# Design review: a minibinder against a streptococcal thioredoxin domain-containing protein

Target, a thioredoxin domain-containing protein from Streptococcus: MDFQEAVSGFEEISISTLEQKLNSEDTIIVFFGRSTCPYCRRFAPKLAQVAQEKALQVYFIDTDNLVDFEDIQDFRYQYGIKTVPGLLVGNTESVEVVCDSSLSPTEIATFILGGAEK

Starting design, a 66-residue minibinder: HYYDPNGKRFSASRGNPLTPEEALAALLERLEFLKNNPDAEEDPALIIADLRDQIRFLRRKIRRQQ

Structure prediction before any mutation:
């Protein structure tokens, strides 16, 4: 599975939409990445596998999006998304972020479900 | 808010994002860690480039607040 196939199952959103969703009571899952990053190409298929197996909705922020560039950089610094790939689980109460392309599908699932249980 | 020792995880309450100054400090700390621990990442050059882009953005943001 390549990067484009992996992210085809995600919904690409703007930062404005992301902030609206974080203000809902639902827990959301957001992937920060870009196709030009080899770490993202390694990570995205693993995340897609978890999303498919667990029937999870994953949102995607493309960090190569020049139209949204400043909003993406503003959001990244505020929530500690220091590198890509970045995986965020959040809601109205809290945000949890991991920036680690080496996570296994099992570790990704644990991170997502652990964040959701809060 | 919280960072782990390797700087790969972050958590915060929704009313407590990082300030530009706090974020800059965290990025510089991550950059310094990678310089001092060259085996910590498989290909640190890509990570360093991303960190430097964010550092430039934050330094510009802080200057504009002056």
């Amino acid at each position: 599975m390549d990067f484009q196939e992996a992210v085809s199952g995600f919904e690409e959103i703007s930062i404005s939409t992301l902030e609206q969703k974080l203000n809902s009571e639902d827990t959301i899952i957001v992937f920060f990445g870009r196709s030009t990053c080899p770490y993202c190409r390694r990570f995205a298929p693993k995340l897609a596998q978890v999303a498919q197996e667990k029937a999870l909705q994953v949102y995607f922020i493309d960090t190569d999006n020049l139209v949204d560039f400043e909003d993406i950089q503003d959001f990244r610094y505020q929530y500690g998304i220091k590198t890509v790939p970045g995986l965020l689980v959040g809601n109205t109460e809290s945000v949890e972020v991991v920036c680690d392309s080496s996570l296994s599908p099992t570790e990704i699932a644990t991170f997502i479900l652990g964040g959701a249980e809060k | 808010h919280y960072y782990d020792p390797n700087g790969k995880r972050f958590s915060a309450s929704r009313g407590n994002p990082l300030t530009p100054e706090e974020a800059l400090a965290a990025l510089l700390e991550r950059l310094e860690f990678l310089k001092n621990n060259p085996d910590a990442e498989e290909d640190p050059a890509l990570i360093i480039a991303d960190l430097r882009d964010q550092i430039r953005f934050l330094r510009r943001k802080i200057r504009r607040q002056q």

The site had three parts. The binder's strand and flanking loops paired with the target's backbone from E93 to C99. Its two helices and the loop preceding them gathered around target Y77, Q78 and K82. The second helix also ran from target Y39, past the T83 and V84 loop, to Q73 and D74.

All structures and binding outcomes described here were computed from models, and none was measured. Each round was compared with the parent, the best design up to that point.

## 1. D43S

Binder D43, in the loop before the second helix, hydrogen bonded to target Y39 through its backbone. With serine there, the design came out about level in the prediction, and the parent stayed.

S43 kept that bond and rested against Y39, while binder L46 lost its contact with the ring and binder D50 its bond to target V84. A backbone interaction probably made few demands on the side chain.

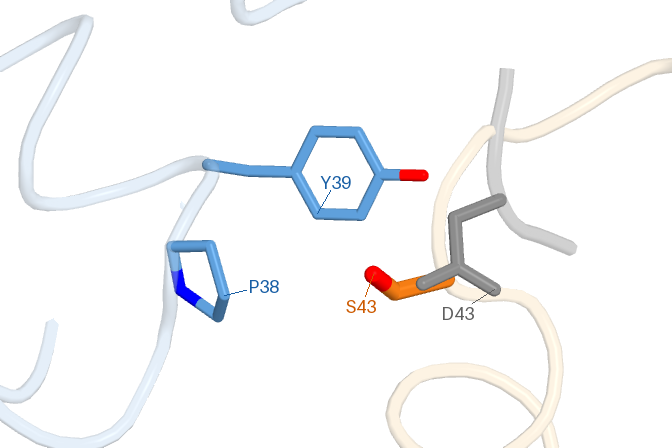
D43S beside target P38 and Y39, with the old side chain gray, the new one orange and target residues blue. The close-ups each come from a single predicted structure, whose polar contacts are dashed; a bond that most other predictions lack is treated as absent in the text.

## 2. A23L and D43L

Binder A23, in the first helix, sat against target Y77, and D43 made its backbone bond to target Y39. Leucine at both positions put the design far behind in the prediction, and the pair was dropped.

The model found no reliable placement for the binder. Crowding at Y77 was a plausible cause, but the two replacements could not be separated.

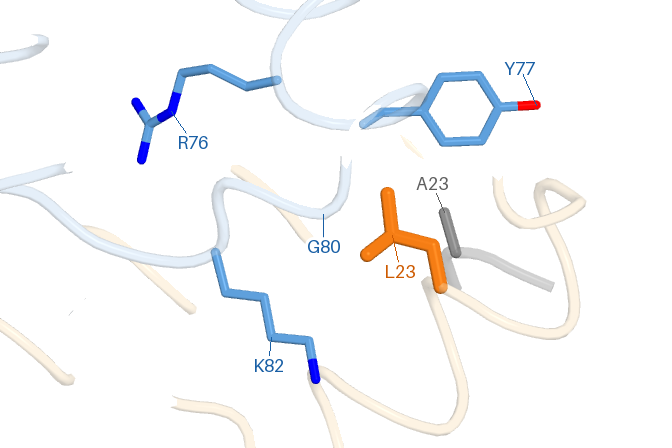
A23L with target R76, Y77, G80 and K82.

## 3. S13P

S13, in the binder's strand, only grazed target E93 and S94. Proline made no clear difference to the prediction and was not kept.

P13 met the same residues just as lightly. Proline restricts the backbone and removes its amide hydrogen, so the strand pairing apparently did not need a hydrogen bond donor here.

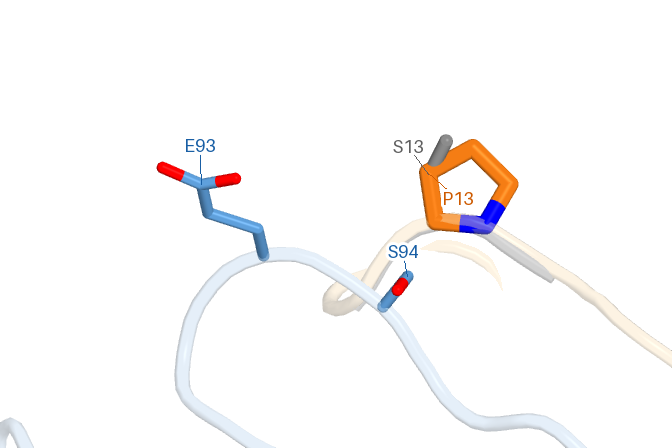
S13P next to target E93 and S94.

## 4. D53Y

Binder D53, on the second helix, had only marginal contact with target Q73. The tyrosine variant came out roughly even in the prediction, leaving the parent in place.

The ring lay against target F69 and Q73, while binder Q54 stopped packing against target R76. The gain and loss may have offset each other.

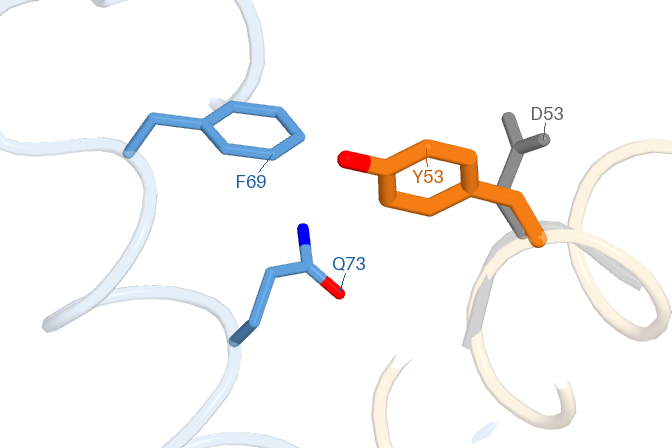
D53Y with target F69 and Q73.

## 5. F10E

In the binder's strand, F10 leaned on target Y79 and G80 and shared a backbone hydrogen bond with target V97. The prediction was essentially unchanged by glutamate, and F10 was retained.

E10 kept the V97 bond and G80 contact and formed a salt bridge with target K82. Binder R14 picked up packing and a hydrogen bond at target Y79, while binder Y3 lost target G80 and K82. The new interactions may have compensated for the missing ring.

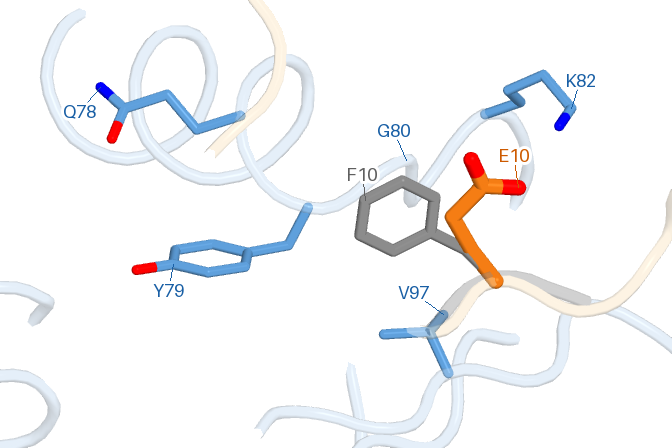
F10E among target Q78, Y79, G80, K82 and V97.

## 6. Q54V

Q54, midway along the binder's second helix, touched target R76 and K82 and hydrogen bonded to the K82 backbone. Valine came out far behind in the prediction and was discarded.

No dependable bound arrangement emerged. Short, branched and nonpolar, valine probably could neither reach nor satisfy the polar groups available to glutamine, and it is also less suited to a helix.

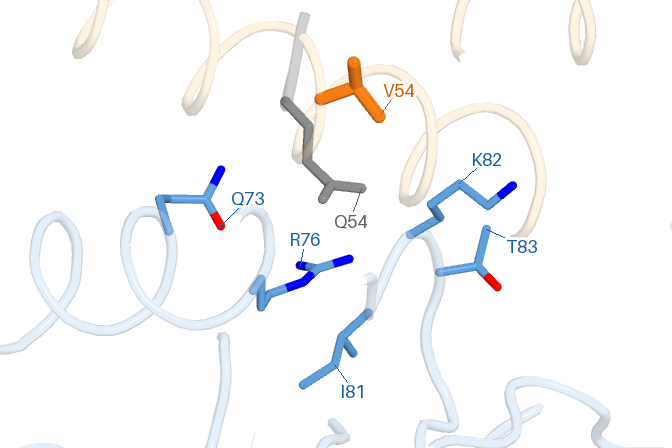
Q54V laid onto the parent's pose, with target Q73, R76, I81, K82 and T83.

## 7. F57Y

Binder F57, a turn further along that helix, lay against target E70, Q73 and D74. Tyrosine came out ahead in the prediction, and this design became the parent.

Y57 packed against target F69, Q73 and D74 and hydrogen bonded to D74, although binder R9 lost contact with target F111. The hydroxyl likely suited this acidic surface, supplying a polar partner while preserving the ring's packing.

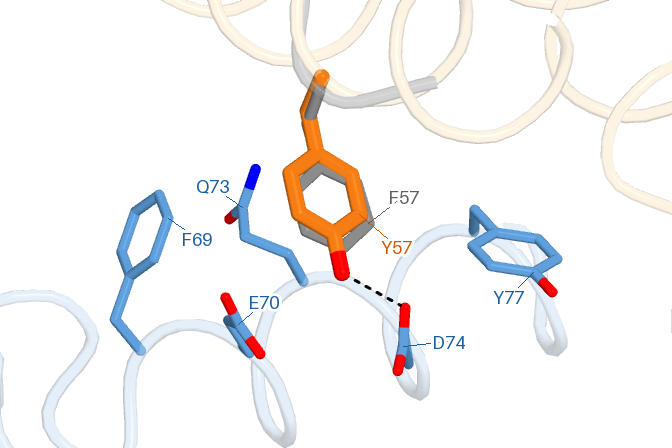
F57Y with target F69, E70, Q73, D74 and Y77.

## 8. L58Y

L58, also on the binder's second helix, rested on target Y77. In the prediction, tyrosine fell far behind the parent, so leucine stayed.

The variant could not be positioned with confidence. The space beside Y77 probably fitted leucine but not a larger, rigid ring.

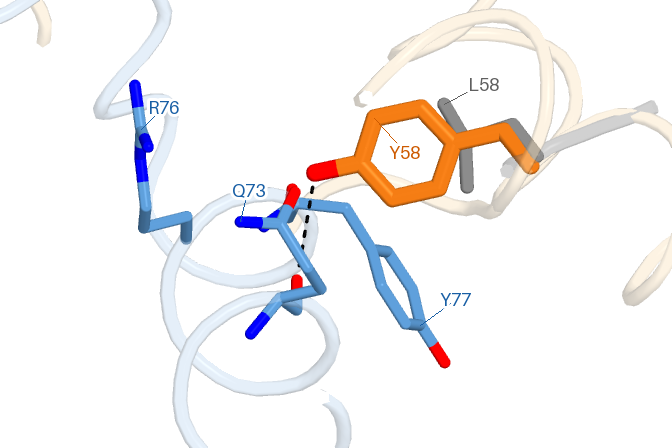
L58Y near target Q73, R76 and Y77.

## 9. A12E and L27Y

Binder A12, in the strand, paired its backbone with target V95, and L27, in the first helix, touched target K82. Together the replacements came out behind in the prediction, and neither was kept.

E12 preserved the pairing, and Y27 kept the K82 contact while bonding to the backbone of target R76. Binder Q54 shifted from target K82 to Q73, and binder P17 lost target Y79, while binder R9 and Y57 gained target F111 and Y77, respectively. These mixed changes neither explained the setback nor assigned it to one replacement.

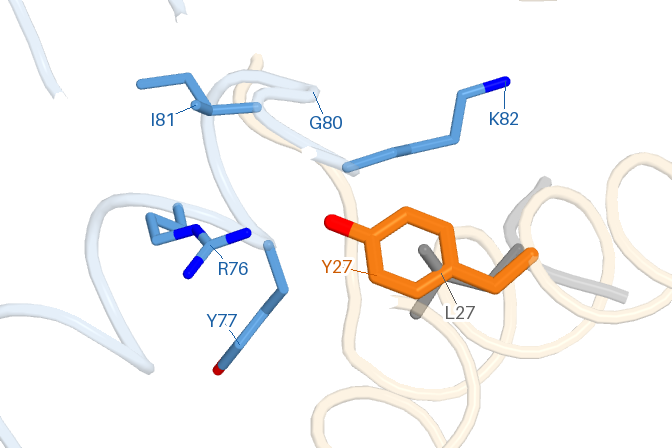
L27Y with target R76, Y77, G80, I81 and K82.

## 10. A23K and A26G

On the binder's first helix, A23 met target Y77 and A26 just brushed target K82. This pair finished far behind in the prediction and was set aside.

There was no trustworthy complex to inspect. Lysine may have been too long for the space at Y77, glycine may have loosened the helix, or both.

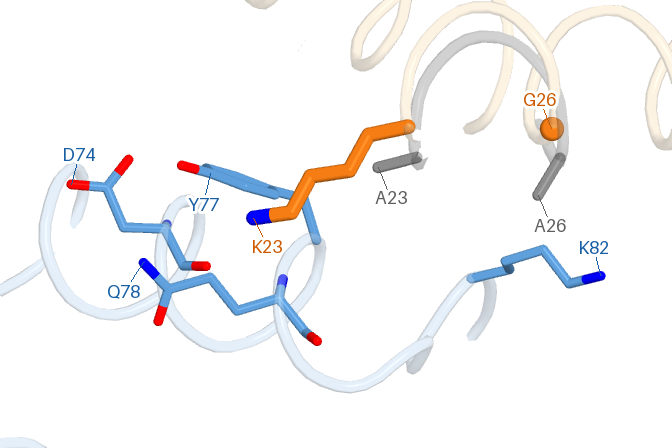
A23K and A26G laid onto the parent's pose, with target D74, Y77, Q78 and K82.

## 11. A23R

Binder A23, with its methyl group against target Y77, was now replaced alone. Arginine left the design far behind in the prediction, and alanine remained.

Again the binding geometry was uncertain. All three variants with a larger residue at position 23 had fared similarly, and this one isolated the position, suggesting that the helix needed a small side chain to approach Y77.

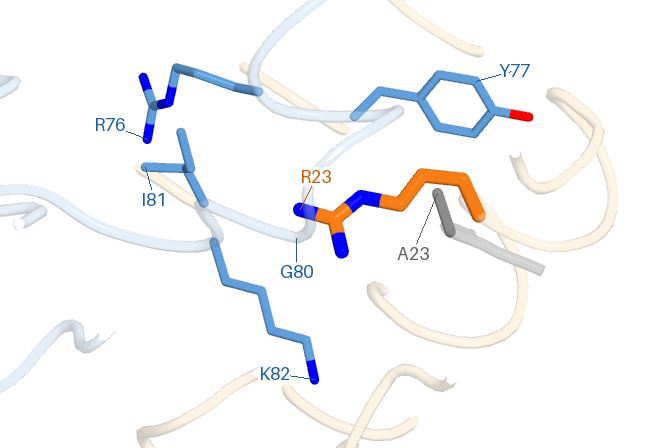
A23R beside target R76, Y77, G80, I81 and K82.

## 12. L51Q and K61D

On the binder's second helix, L51 packed against target K82 and T83, while K61 touched target Y77 and formed a salt bridge with target D74. The variant came out far behind in the prediction and was not carried forward.

The model gave no convincing pose. Glutamine put a polar group at a packing position, and aspartate would have brought like charge near D74. Either could have been responsible.

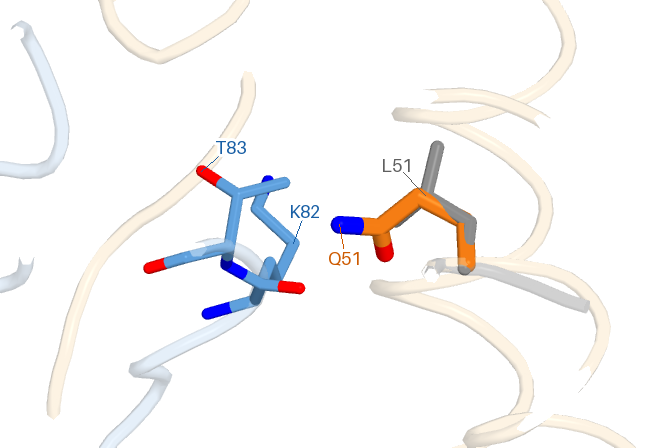
L51Q laid onto the parent's pose, with target K82 and T83.

## 13. L18F

L18, in the loop before the binder's first helix, lay against target Q78 and shared a backbone hydrogen bond with it. The prediction placed phenylalanine far behind, and the parent stood.

With no reliable pose, the new contacts were unknown. The bulkier ring may have pushed the loop away from Q78.

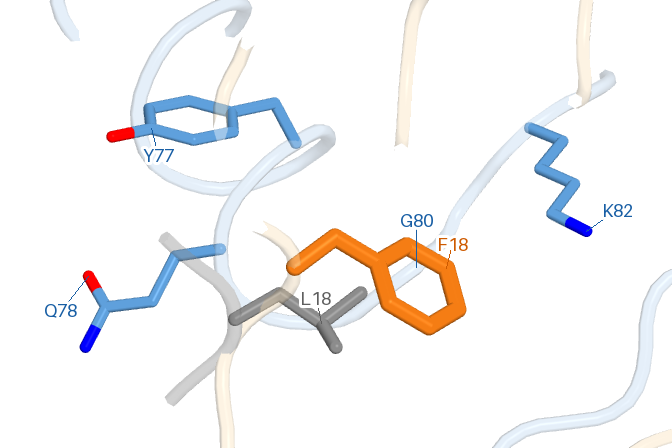
L18F with target Y77, Q78, G80 and K82.

## 14. S13D and I48M

Binder S13 lightly touched target E93 and S94 from the strand, and I48, in the second helix, had no consistent target contact. The pair came out ahead in the prediction, and both joined Y57 in the parent.

D13 remained peripheral, and M48 still made no steady contact. Elsewhere, binder R9 regained target F111, binder D43 packed against target Y39, and binder Q54 hydrogen bonded to target R76. A subtle shift in the binder's own structure was possible, but neither replacement could be credited alone.

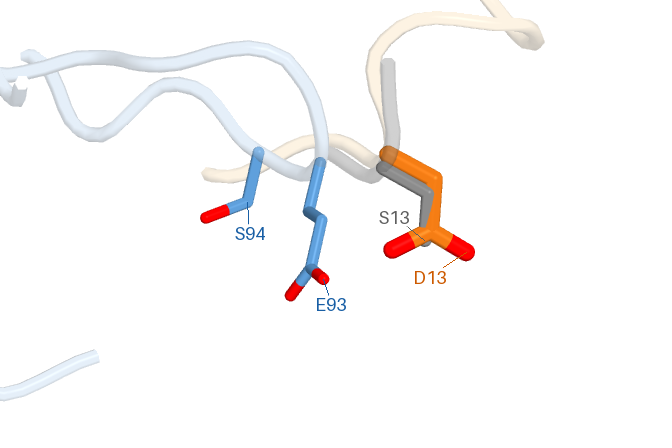
S13D next to target E93 and S94.

## 15. L18I

Binder L18 still held target Q78 through packing and a backbone hydrogen bond. Its isomer, isoleucine, came out far behind in the prediction and was dropped.

I18 kept both interactions and also reached target Y77, while binder Y57 gained packing on target D74. However, binder R14 lost its backbone bond to target Y79, binder P17 lost its packing there, and binder D50 lost its bond to target V84. Taken with L18F, this suggested that the loop depended on leucine's particular shape.

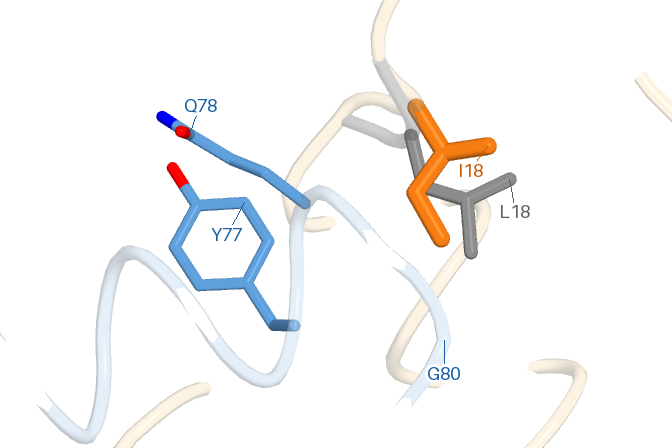
L18I with target Y77, Q78 and G80.

## 16. D50L

D50, on the binder's second helix, formed a salt bridge with target R76 and a hydrogen bond to the backbone of target V84. Leucine moved the design ahead in the prediction and entered the parent.

L50 exchanged those polar interactions for packing against target T83 and V84. Binder Q54 gave up its contacts with target K82 and bonded to target Q73. Burying a carboxylate means stripping away water, so a nonpolar side chain probably covered this patch at lower cost.

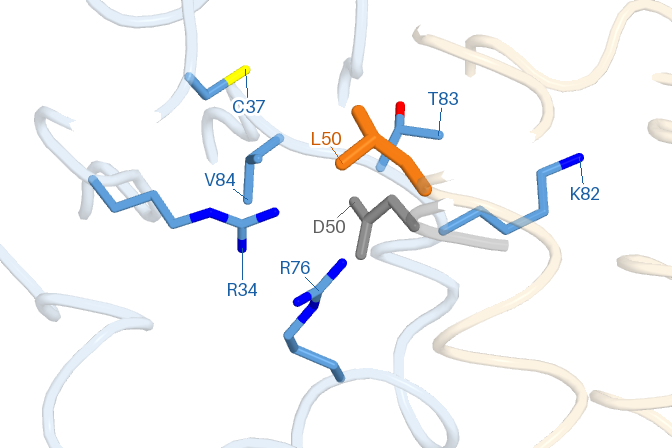
D50L among target R34, C37, R76, K82, T83 and V84.

## 17. F10M and L58F

Binder F10 touched target Y79 and G80 and paired with the V97 backbone, while binder L58 rested on target Y77. The double replacement landed far behind in the prediction, so the parent was unchanged.

M10 kept Y79 and V97 but lost G80, and F58 still met Y77. Binder R14 gained packing and a hydrogen bond at target Y79, whereas binder Q54 lost its bond to target R76. Given the tolerance of F10E and the result for L58Y, the ring at position 58 was the likelier cause, though it was not isolated.

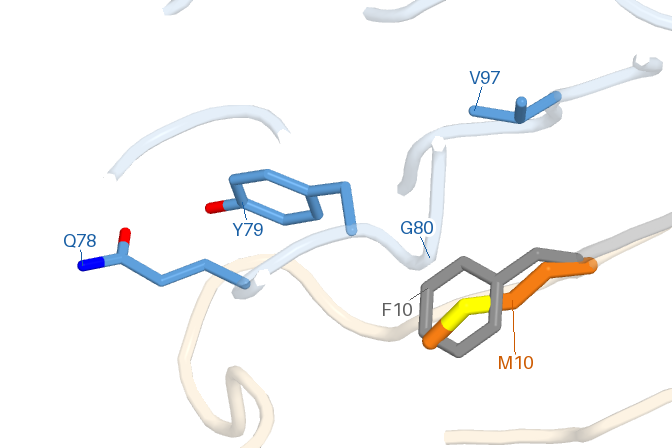
F10M with target Q78, Y79, G80 and V97.

## 18. L27A

L27, on the binder's first helix, lay against target K82. Alanine came out about level in the prediction, and leucine was kept.

A27 scarcely reached K82, but binder R30 now packed there. Binder R64 gained a salt bridge with target E70, and binder Q54 lost its packing on target R76. R30 may have covered for the shorter side chain.

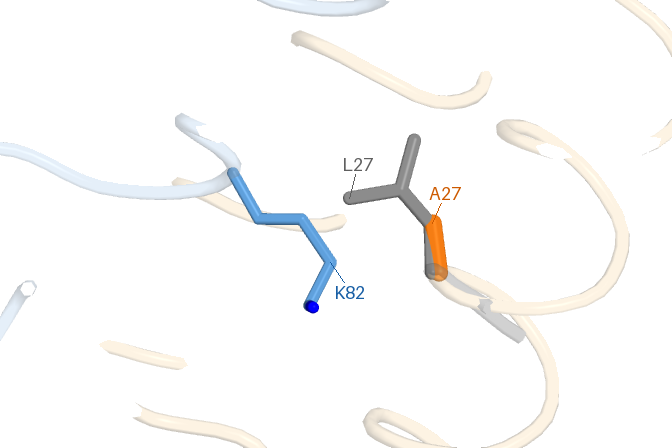
L27A beside target K82.

## The best design and what the target wants

The best design came from round 16: HYYDPNGKRFSADRGNPLTPEEALAALLERLEFLKNNPDAEEDPALIMALLRDQIRYLRRKIRRQQ

It carried S13D, I48M, D50L and F57Y and came out far ahead of the start in the prediction, with a confidently modelled interface.

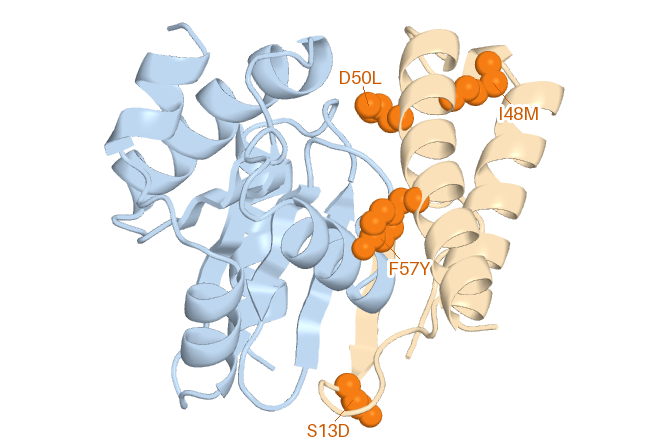
The whole final complex, with the target pale blue, the binder pale orange and side chains that differ from the start as orange spheres.

The predictions favored a close fit around target Y77 and Q78, with alanine at binder position 23 and leucine at 18 and 58. Along the second helix, they favored nonpolar L50 over target T83 and V84, polar Q54 near target Q73 and R76, and Y57 bonding to target D74. Binder L51 and K61, lost only together, were both worth preserving, and D13 and M48 were supported only as a pair. The strand held the target largely through backbone bonds, and single replacements at binder positions 10, 13, 27, 43 and 53 were tolerated.

The predictions argued against larger residues at binder position 23, aromatic rings at 58, a short nonpolar residue at 54, and even a conservative change of shape at 18.